The binder covers a patch of pseudoazurin, a bacterial electron-transfer protein, that is built mostly from loops, with a short stretch of helix. Methionine, isoleucine, valine and proline side chains give this surface much of its character, interspersed with polar groups from histidine, asparagine and threonine.

Target sequence: MNKVVPAILLALFSIGASAAEHQIKMVNSGKDGIMAFEPAFLKVAKGDTVKFIKVDASHNSASVVVPAGAAAWKGKMDEEISIPLTQEGVYVYICDPHKTMGMAGVIQVGNATNLDAAKQESEKLSKSFVMNKDRLSKALAQVK

Starting sequence of the 72-residue minibinder: MKKWLAKANVDGKKGEEIIEAEDSGEVVYTLAKKFDVELDNEYKVKIYRTKEGHLVFDFTKPGVFFNIEQIQ

A model of the two together, with the target as the first chain:
């Protein structure tokens, strides 16, 4: 008496290069001081998306350095803006109303094609900071 | 430029003035200089609005209290 054995479907785990979404939180108080993006440095793959998350009110995200061919962005206050990142390089961004408090961060997408330019512009920007003066330089030191 | 009502209490020494500045960082820097205190990472910040809708920042650490309100 032979029973029909049901076919076991082997689920092949497909390891495809699919775009991922990363989150950056906008907070009043973070691990590294007040007025922070968390994480302050984020490395992602080409084609990934970054979404800025409103954890605390009264923040936005606005780019100040983008690599060649990338679109700049400027979110509205409290907007959870999503940024598709198709161009490799280093992106530097701020919170407009809290710029002088050093509310800024860095995203690396793949190869850091514009690292020297990003460092130069971030040094200029950091001169206006009254708080968190080392935040951008520390984040940029993580670019590899 | 915006106008800010800036209030300070540093170890019981009080001050209040109108400061014209682009953002709240410039206001808190002005207060810190006037009261000879450091702008370090020991501050806690609270952000809220008055009933009139004015944005308010409270900056606090031991012995230091800054209250700054955007009034224009």
């Amino acid at each position: 008496m032979n029973k029909v054995v049901p076919a076991i479907l082997l689920a092949l785990f497909s390891i495809g290069a699919s775009a991922a979404e990363h989150q950056i939180k906008m907070v009043n108080s973070g691990k590294d001081g007040i007025m922070a993006f968390e994480p302050a440095f984020l490395k992602v793959a080409k084609g990934d998306t970054v979404k800025f998350i409103k954890v605390d009110a009264s923040h936005n995200s606005a780019s100040v350095v983008v690599p060649a061919g990338a679109a700049a962005w400027k979110g509205k206050m409290d907007e959870e803006i999503s940024i598709p990142l198709t161009q490799e390089g280093v992106y530097v961004y701020i919170c407009d109303p809290h710029k002088t408090m050093g509310m800024a961060g860095v995203i690396q997408v793949g190869n850091a094609t514009n690292l020297d330019a990003a460092k130069q512009e971030s040094e200029k920007l950091s001169k206006s900071f009254v708080m968190n003066k080392d935040r951008l330089s520390k984040a940029l030191a993580q670019v590899k | 430029m915006k106008k800010w009502l800036a209030k300070a209490n540093v170890d019981g020494k009080k001050g209040e003035e109108i400061i014209e500045a682009e953002d709240s960082g410039e206001v808190v820097y002005t207060l810190a200089k006037k009261f000879d205190v450091e702008l370090d990472n020991e501050y806690k910040v609270k952000i809220y609005r008055t009933k009139e809708g004015h944005l308010v920042f409270d900056f606090t650490k031991p012995g230091v209290f800054f209250n700054i309100e955007q009034i224009q």

At the outset, the binder's third and fourth strands lay V45, I47, F57 and F59 against target residues N28, I34, M35, H98 and M101. Binder Y29 and L39 cover the target's V130–M131 loop, while binder D23 and N41 meet target T100 and G33, respectively. All structures and outcomes are computed, not measured: changes in binding reflect how a structure prediction model scores each interface. Each mutant is made from, and compared with, the best design so far, called the incumbent.

## Mutant 1: T60→V

Binder T60, on the fourth strand, has no lasting contact with the target. With valine in its place the score is essentially unchanged, and the starting design remains the incumbent. Valine does not engage the target either. Elsewhere, binder N41 acquires hydrogen bonds to target N132 and the I34 backbone, without evident benefit.

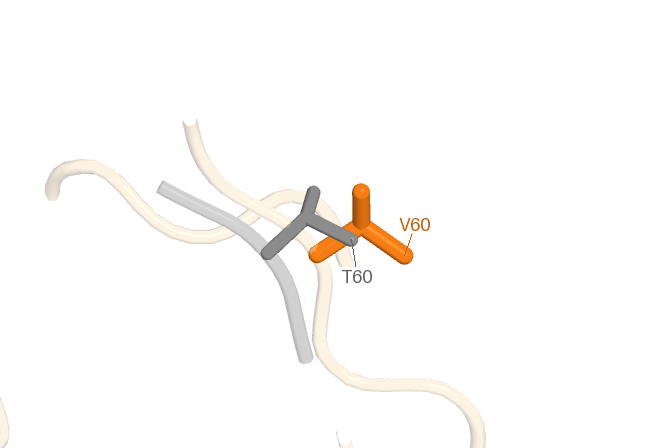
T60→V, with the old side chain gray and the new one orange; target residues, blue in other close-ups, are too distant to appear. These views use one predicted model apiece and draw its polar contacts as dashes; the text goes by what most predictions agree on, which may be fewer bonds.

## Mutant 2: N41→Y

The binder's loop residue N41 rests against target G33. Tyrosine here makes a poorer predicted binder and is not kept. The mutant cannot be placed reliably on the target, so its contacts are unknown. An aromatic ring may simply be a poor substitute for a small amide so close to the target's backbone.

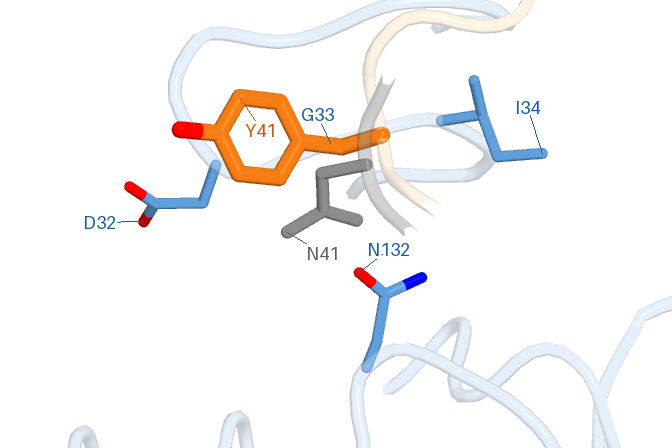
N41→Y beside target D32, G33, I34 and N132.

## Mutant 3: N41→F

The same asparagine next to target G33 now becomes phenylalanine, which is tyrosine without the hydroxyl. This mutant is inferior by the score, and N41 stays. Its placement is again uncertain, but the shared result suggests that tyrosine's hydroxyl is not the main difficulty.

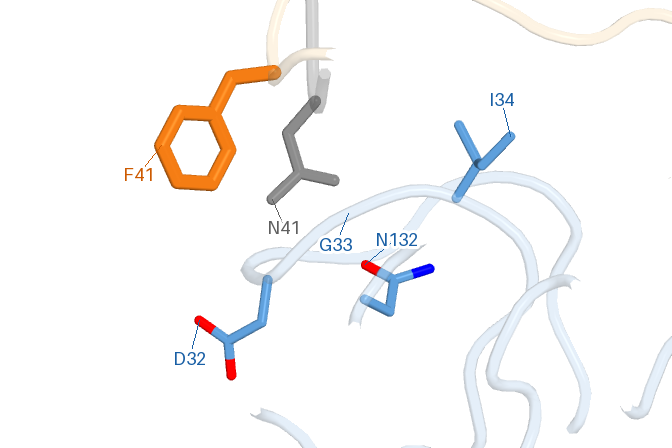
N41→F, with the mutant laid onto the earlier design's pose, near target D32, G33, I34 and N132.

## Mutant 4: F57→H

On the binder's fourth strand, F57 lies against target M35 and H98. The histidine mutant is a far better predicted binder and becomes the incumbent.

H57 exchanges that packing for a hydrogen bond to target H98. Histidine retains a flat ring but adds nitrogens that can donate or accept a hydrogen bond, so it probably satisfies a polar group that phenylalanine can only cover. Binder I47 also gains target S58, while binder F59 loses target I34. The hydrogen bonds from binder N41 to target N132 and the I34 backbone appear too, although mutant 1 suggests that these alone are not enough.

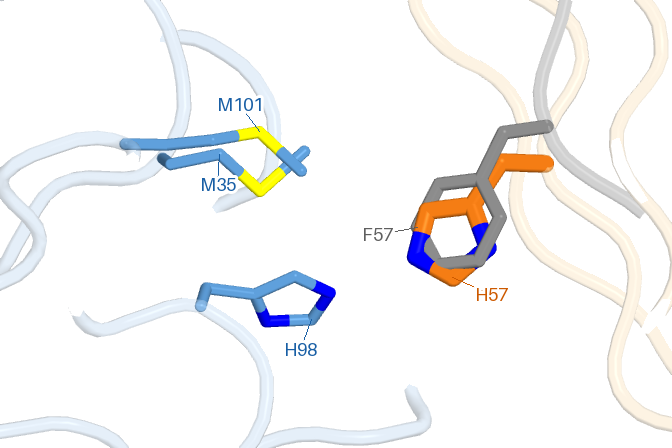
F57→H among target M35, H98 and M101.

## Mutant 5: Y43→A + L55→Y

Binder Y43, in a loop, only grazes target I34, and L55, on the fourth strand, only grazes target S58. The double mutant scores below the incumbent and is set aside. A43 remains in marginal contact with I34, and Y55 brushes target S58 and M77. The larger change is at binder N41, which loses its hydrogen bonds and its contact with target G33. Y43 may support that loop, though the mutations are not tested separately.

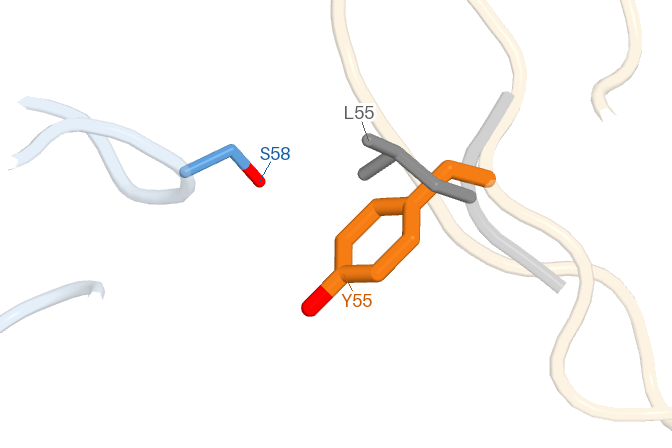
L55→Y beside target S58.

## Mutant 6: V28→L + L39→M

Binder V28, in the first helix, makes no consistent target contact, whereas loop residue L39 sits against target V130 and M131. This pair is superior by the score, and both mutations are carried forward. L28 just reaches target M101 and M131, M39 keeps the partners of the old leucine, and binder F59 gains target M35. A longer side chain at 28 and a more flexible one at 39 plausibly fit this nonpolar surface more closely, but neither can be credited alone.

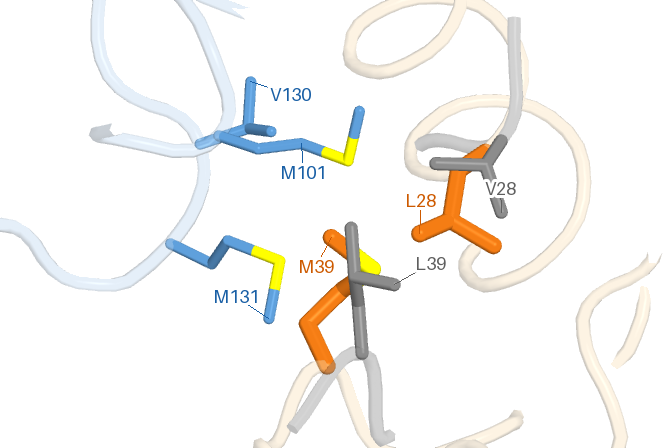
V28→L + L39→M with target M101, V130 and M131.

## Mutant 7: D40→L + I47→M

The binder's loop residue D40 lightly touches target M131, and I47, on the third strand, contacts target N28, M35 and S58. Predicted binding is far poorer, so the incumbent stands.

L40 remains peripheral. M47 keeps M35 and S58 but trades N28 for target H59 and H98. Binder M39 loses target M131 and binder F59 loses target M35, although binder N41 adds a hydrogen bond to the target's D32 backbone. Replacing a strand-favoring isoleucine or a loop aspartate may unsettle the surrounding packing. New contacts need not mean a better interface.

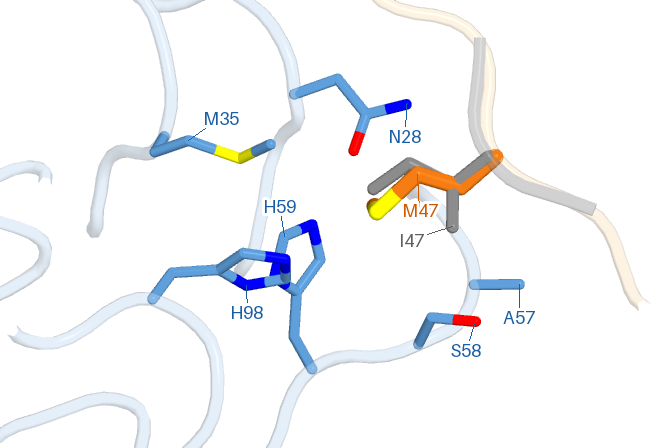
I47→M with target N28, M35, S58, H59 and H98.

## Mutant 8: E26→N

E26, in the binder's first helix, leans on target T100. Asparagine leaves the score about level and is not adopted. The shorter side chain only skims target T100 and V130, suggesting that neither the glutamate's packing nor its charge contributes much.

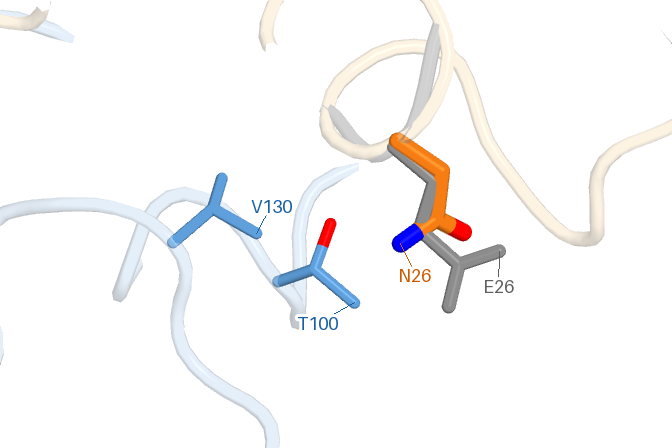
E26→N near target T100 and V130.

## Mutant 9: E22→Q + V45→D

Binder E22, in a loop, forms a salt bridge with target K99, while V45, on the third strand, nestles against target I34 and M35. By the score this mutant is far inferior, and it is dropped.

Q22 has no steady partner. D45 leaves I34, keeps M35 and hydrogen-bonds to target H98. Binder I47 shifts from target N28 and M35 to P97, and binder N41 loses its bond to target N132. Burying a carboxylate among nonpolar groups probably costs more than the new hydrogen bond repays, though the lost salt bridge may also matter.

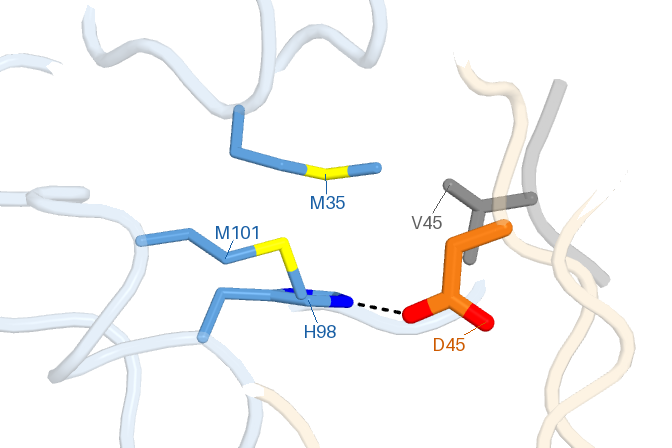
V45→D, with the old binder laid onto the new pose, near target M35, H98 and M101.

## Mutant 10: S24→T

In the binder's first helix, S24 makes glancing contact with target P97, H98 and M101. The threonine mutant scores much like the incumbent, which is retained. T24 settles against M101, but binder F59 loses target M35, so a local gain may be offset elsewhere.

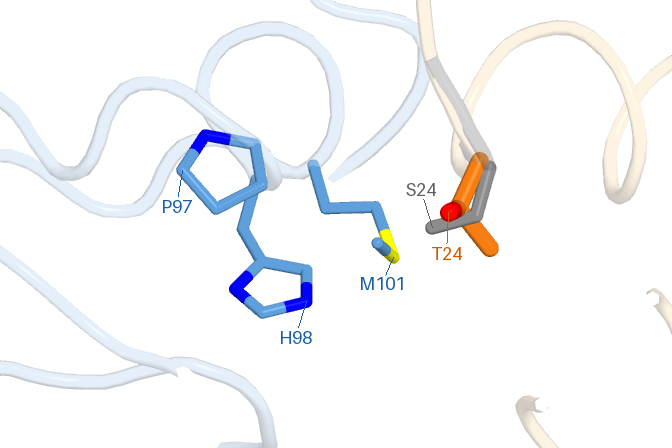
S24→T beside target P97, H98 and M101.

## Mutant 11: Y43→I

Binder Y43, at the fringe of target I34, now changes on its own. The result is a poorer predicted binder, and tyrosine stays. I43 brushes target I34 and M131, while binder N41 loses its packing and hydrogen bonds, just as in mutant 5. The repetition supports an indirect role for Y43 in positioning the loop.

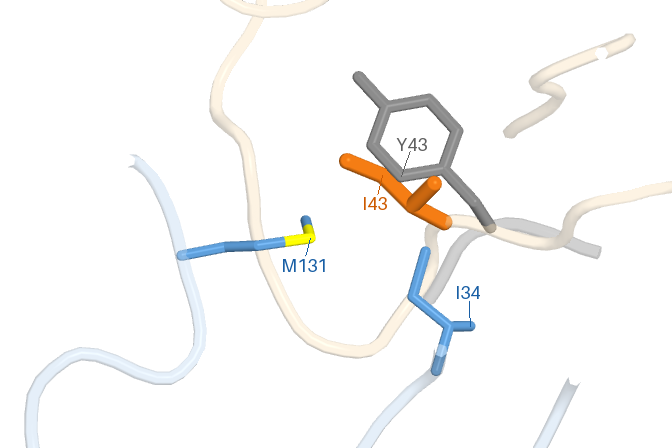
Y43→I near target I34 and M131.

## Mutant 12: Y29→T + D40→N

Y29 projects from the binder's first helix onto target V130, and binder D40 lies at the edge of target M131. The combination is far inferior by the score and is discarded. T29 scarcely reaches V130, while N40 remains as marginal as the aspartate. Lost aromatic packing is a likely cause, but D40 also changes in mutant 7, which fares similarly, so a role for the aspartate cannot be excluded.

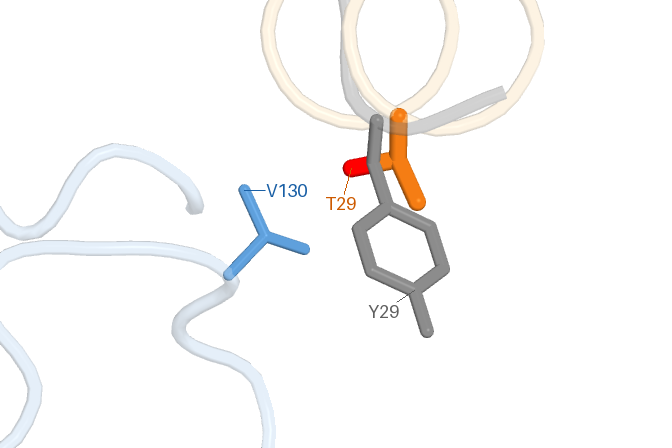
Y29→T beside target V130.

## Mutant 13: D23→L + S24→V

The binder's loop residue D23 rests on target T100 and hydrogen-bonds to its side chain and backbone. Neighboring S24 skims target P97, H98 and M101. Together the mutations give a better predicted binder, which becomes the incumbent.

L23 gives up the hydrogen bonds and lies against target P97 and K99, while V24 keeps the serine's light contacts. Binder Y43 closes onto target I34, and binder I47 loses target M35. The proline ring and the lysine's hydrocarbon stem may suit leucine, whereas exposed hydrogen bonds must compete with water. The share due to each mutation is unresolved.

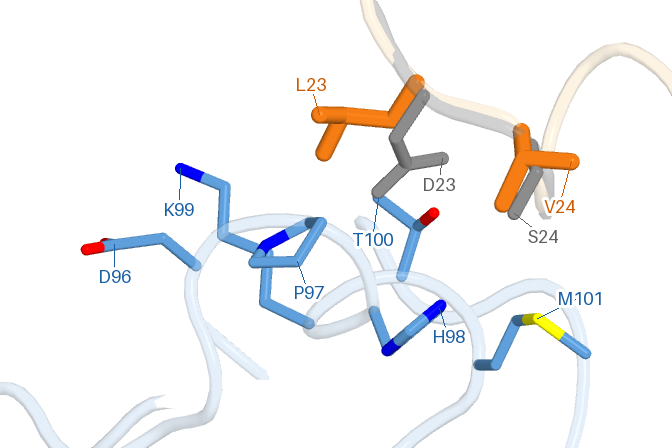
D23→L + S24→V along target D96 through M101.

## Mutant 14: L23→I + E26→Q

Binder L23 contacts target P97 and K99, and binder E26 now only grazes target T100. The score ranks this mutant as inferior, so neither mutation is kept. I23 retains the leucine's partners and adds T100, while Q26 stays marginal. Binder Y43 and V45, however, lose their packing against target I34 and N28, respectively. A small shift of the binder could be responsible, caused by either mutation.

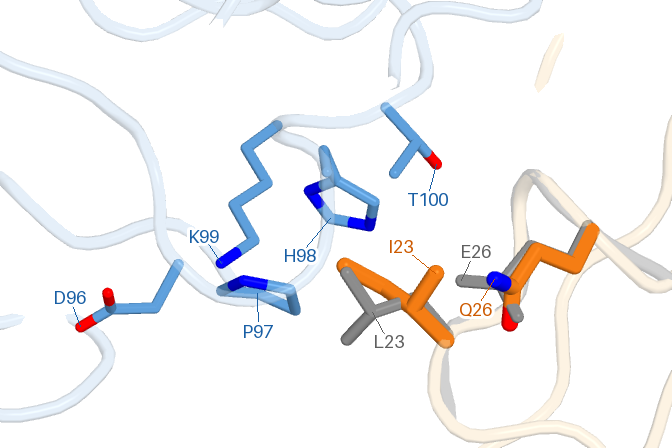
L23→I + E26→Q along target D96 through T100.

## Mutant 15: N41→F

In the present incumbent, binder N41 touches target G33 and hydrogen-bonds to target N132 and the I34 backbone. Phenylalanine again yields a poorer predicted binder and is rejected. This time the contacts can be read: F41 keeps G33 but cannot form the hydrogen bonds. New packing by binder Y43 on target M131 and binder F59 on target I34 apparently fails to compensate.

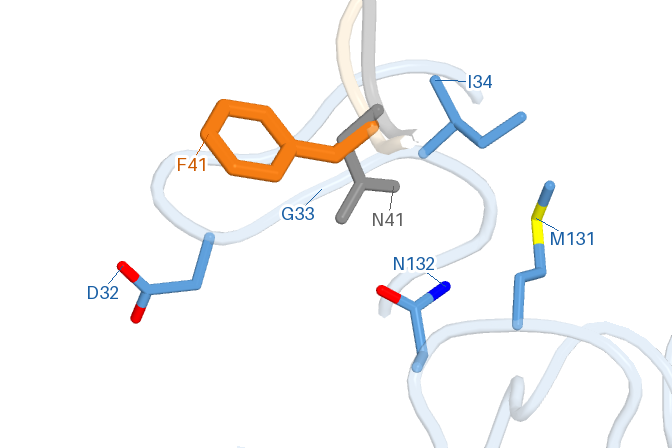
N41→F with target D32, G33, I34, M131 and N132.

## Mutant 16: L23→F

An aromatic ring replaces binder L23, which lies against target P97 and K99. Predicted binding is about the same, and leucine is retained. F23 keeps K99 and exchanges P97 for target T100, suggesting that this site accepts more than one nonpolar arrangement.

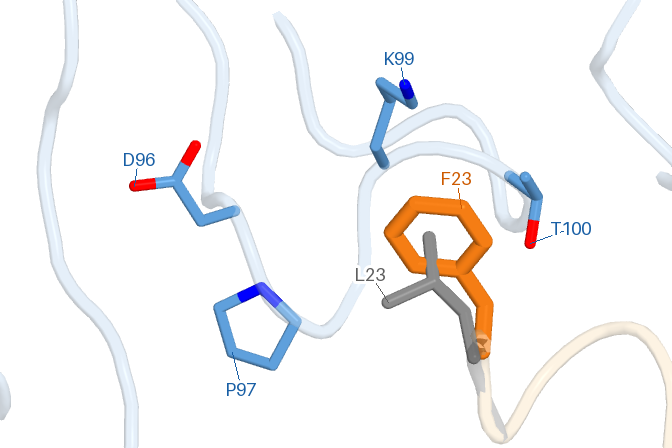
L23→F near target D96, P97, K99 and T100.

## Mutant 17: Y29→E + V45→H

Binder Y29 covers target V130, and binder V45 fits against target N28, I34 and M35. Changing both produces a far poorer predicted binder, leaving the incumbent in place.

E29 still contacts V130, but H45 retains only M35. The hydrogen bond from binder H57 to target H98 disappears, as does the packing of binder M39 and Y43 against target M131 and I34, respectively. Histidine may be too large and polar for the valine's site, and glutamate brings charge to a nonpolar partner. Either could contribute.

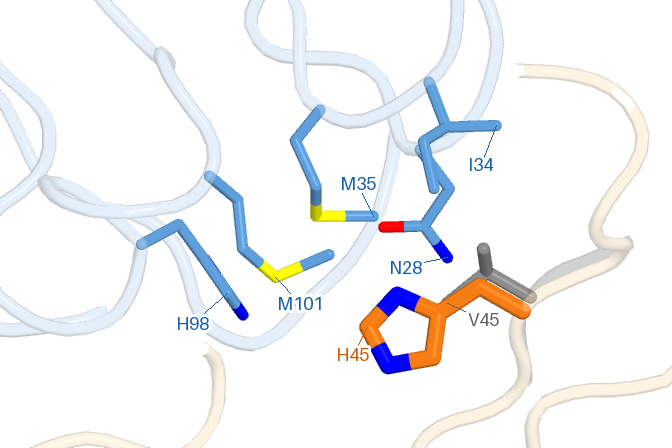
V45→H among target N28, I34, M35, H98 and M101.

## Mutant 18: G25→S + H57→S

G25, in the binder's first helix, lies just within reach of target T100, M101 and V130, while binder H57 hydrogen-bonds to target H98. This mutant is far inferior by the score and is not carried forward.

S25 hydrogen-bonds to target T100 and the P97 backbone and presses against M101, but S57 has no lasting target contact. Binder L28 packs more closely against target M101, and binder M39 loses target V130. Given mutant 4, losing the histidine's hydrogen bond is a likely cause, although adding a side chain at 25 may also disturb the fit.

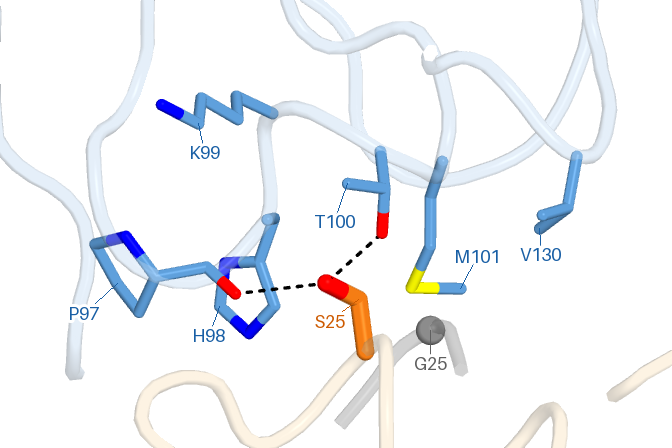
G25→S with target P97 through M101 and V130.

## Mutant 19: L23→M

Binder L23, the partner of target P97 and K99, becomes an unbranched methionine. The score hardly moves, and the incumbent is kept. Like phenylalanine, M23 lies on target K99 and T100, while binder F59 regains target I34. The site again appears tolerant of different nonpolar shapes.

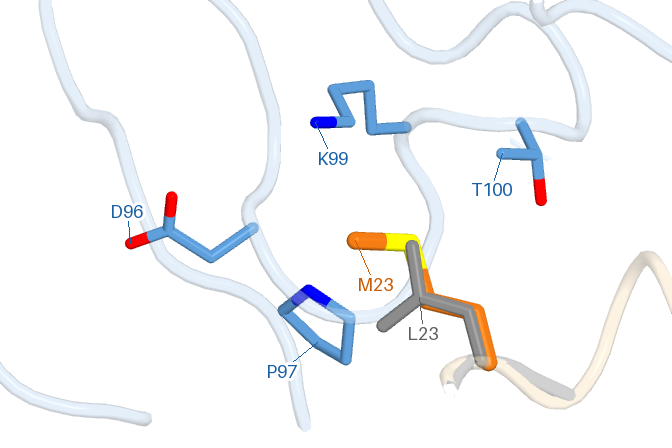
L23→M near target D96, P97, K99 and T100.

## What this surface favors

The best design of the series is mutant 13, which carries D23→L + S24→V + V28→L + L39→M + F57→H. It is a far better predicted binder than the starting design, and its interface is modelled with confidence.

Final sequence: MKKWLAKANVDGKKGEEIIEAELVGEVLYTLAKKFDVEMDNEYKVKIYRTKEGHLVHDFTKPGVFFNIEQIQ

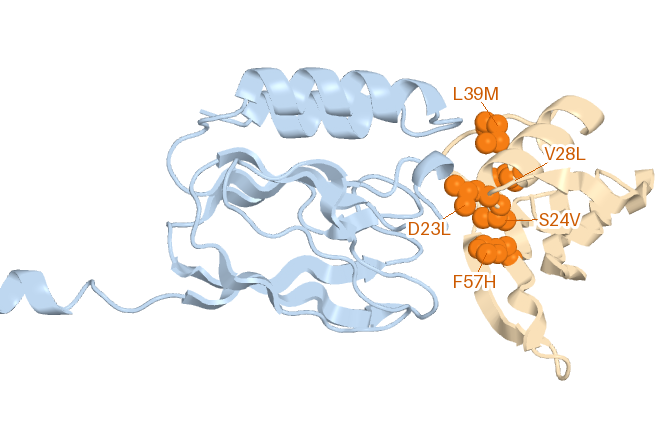
The final complex, with the target pale blue, the binder pale orange and the side chains that differ from the start as orange spheres.

The predictions favor a largely nonpolar binder face with precisely placed polar groups. Histidine at binder position 57, paired with target H98, has the clearest support from a single mutation. Asparagine at 41 suits target N132 and the I34 backbone, and tyrosine at 43 appears to hold it in place.

Around these, the favored binder has a compact valine at 45 against target N28, I34 and M35, isoleucine at 47 against S58, and phenylalanine at 59 against M35 and M101. Tyrosine at 29 and methionine at 39 cover the target's V130–M131 loop, with leucine at 28 nearby. Alongside valine at 24, position 23 accepts leucine, phenylalanine or methionine about equally. Most of these packing preferences rest on paired mutations, and that for F59 on contacts alone.

The predictions disfavor aromatic rings at binder position 41 and the removal of Y43. With less certainty about individual causes, they also disfavor charged or bulky polar residues at 45, serine at 57, and the tested replacements of Y29, D40 and I47. A new contact is seldom worth disturbing the packing and hydrogen bonds at the center of the interface.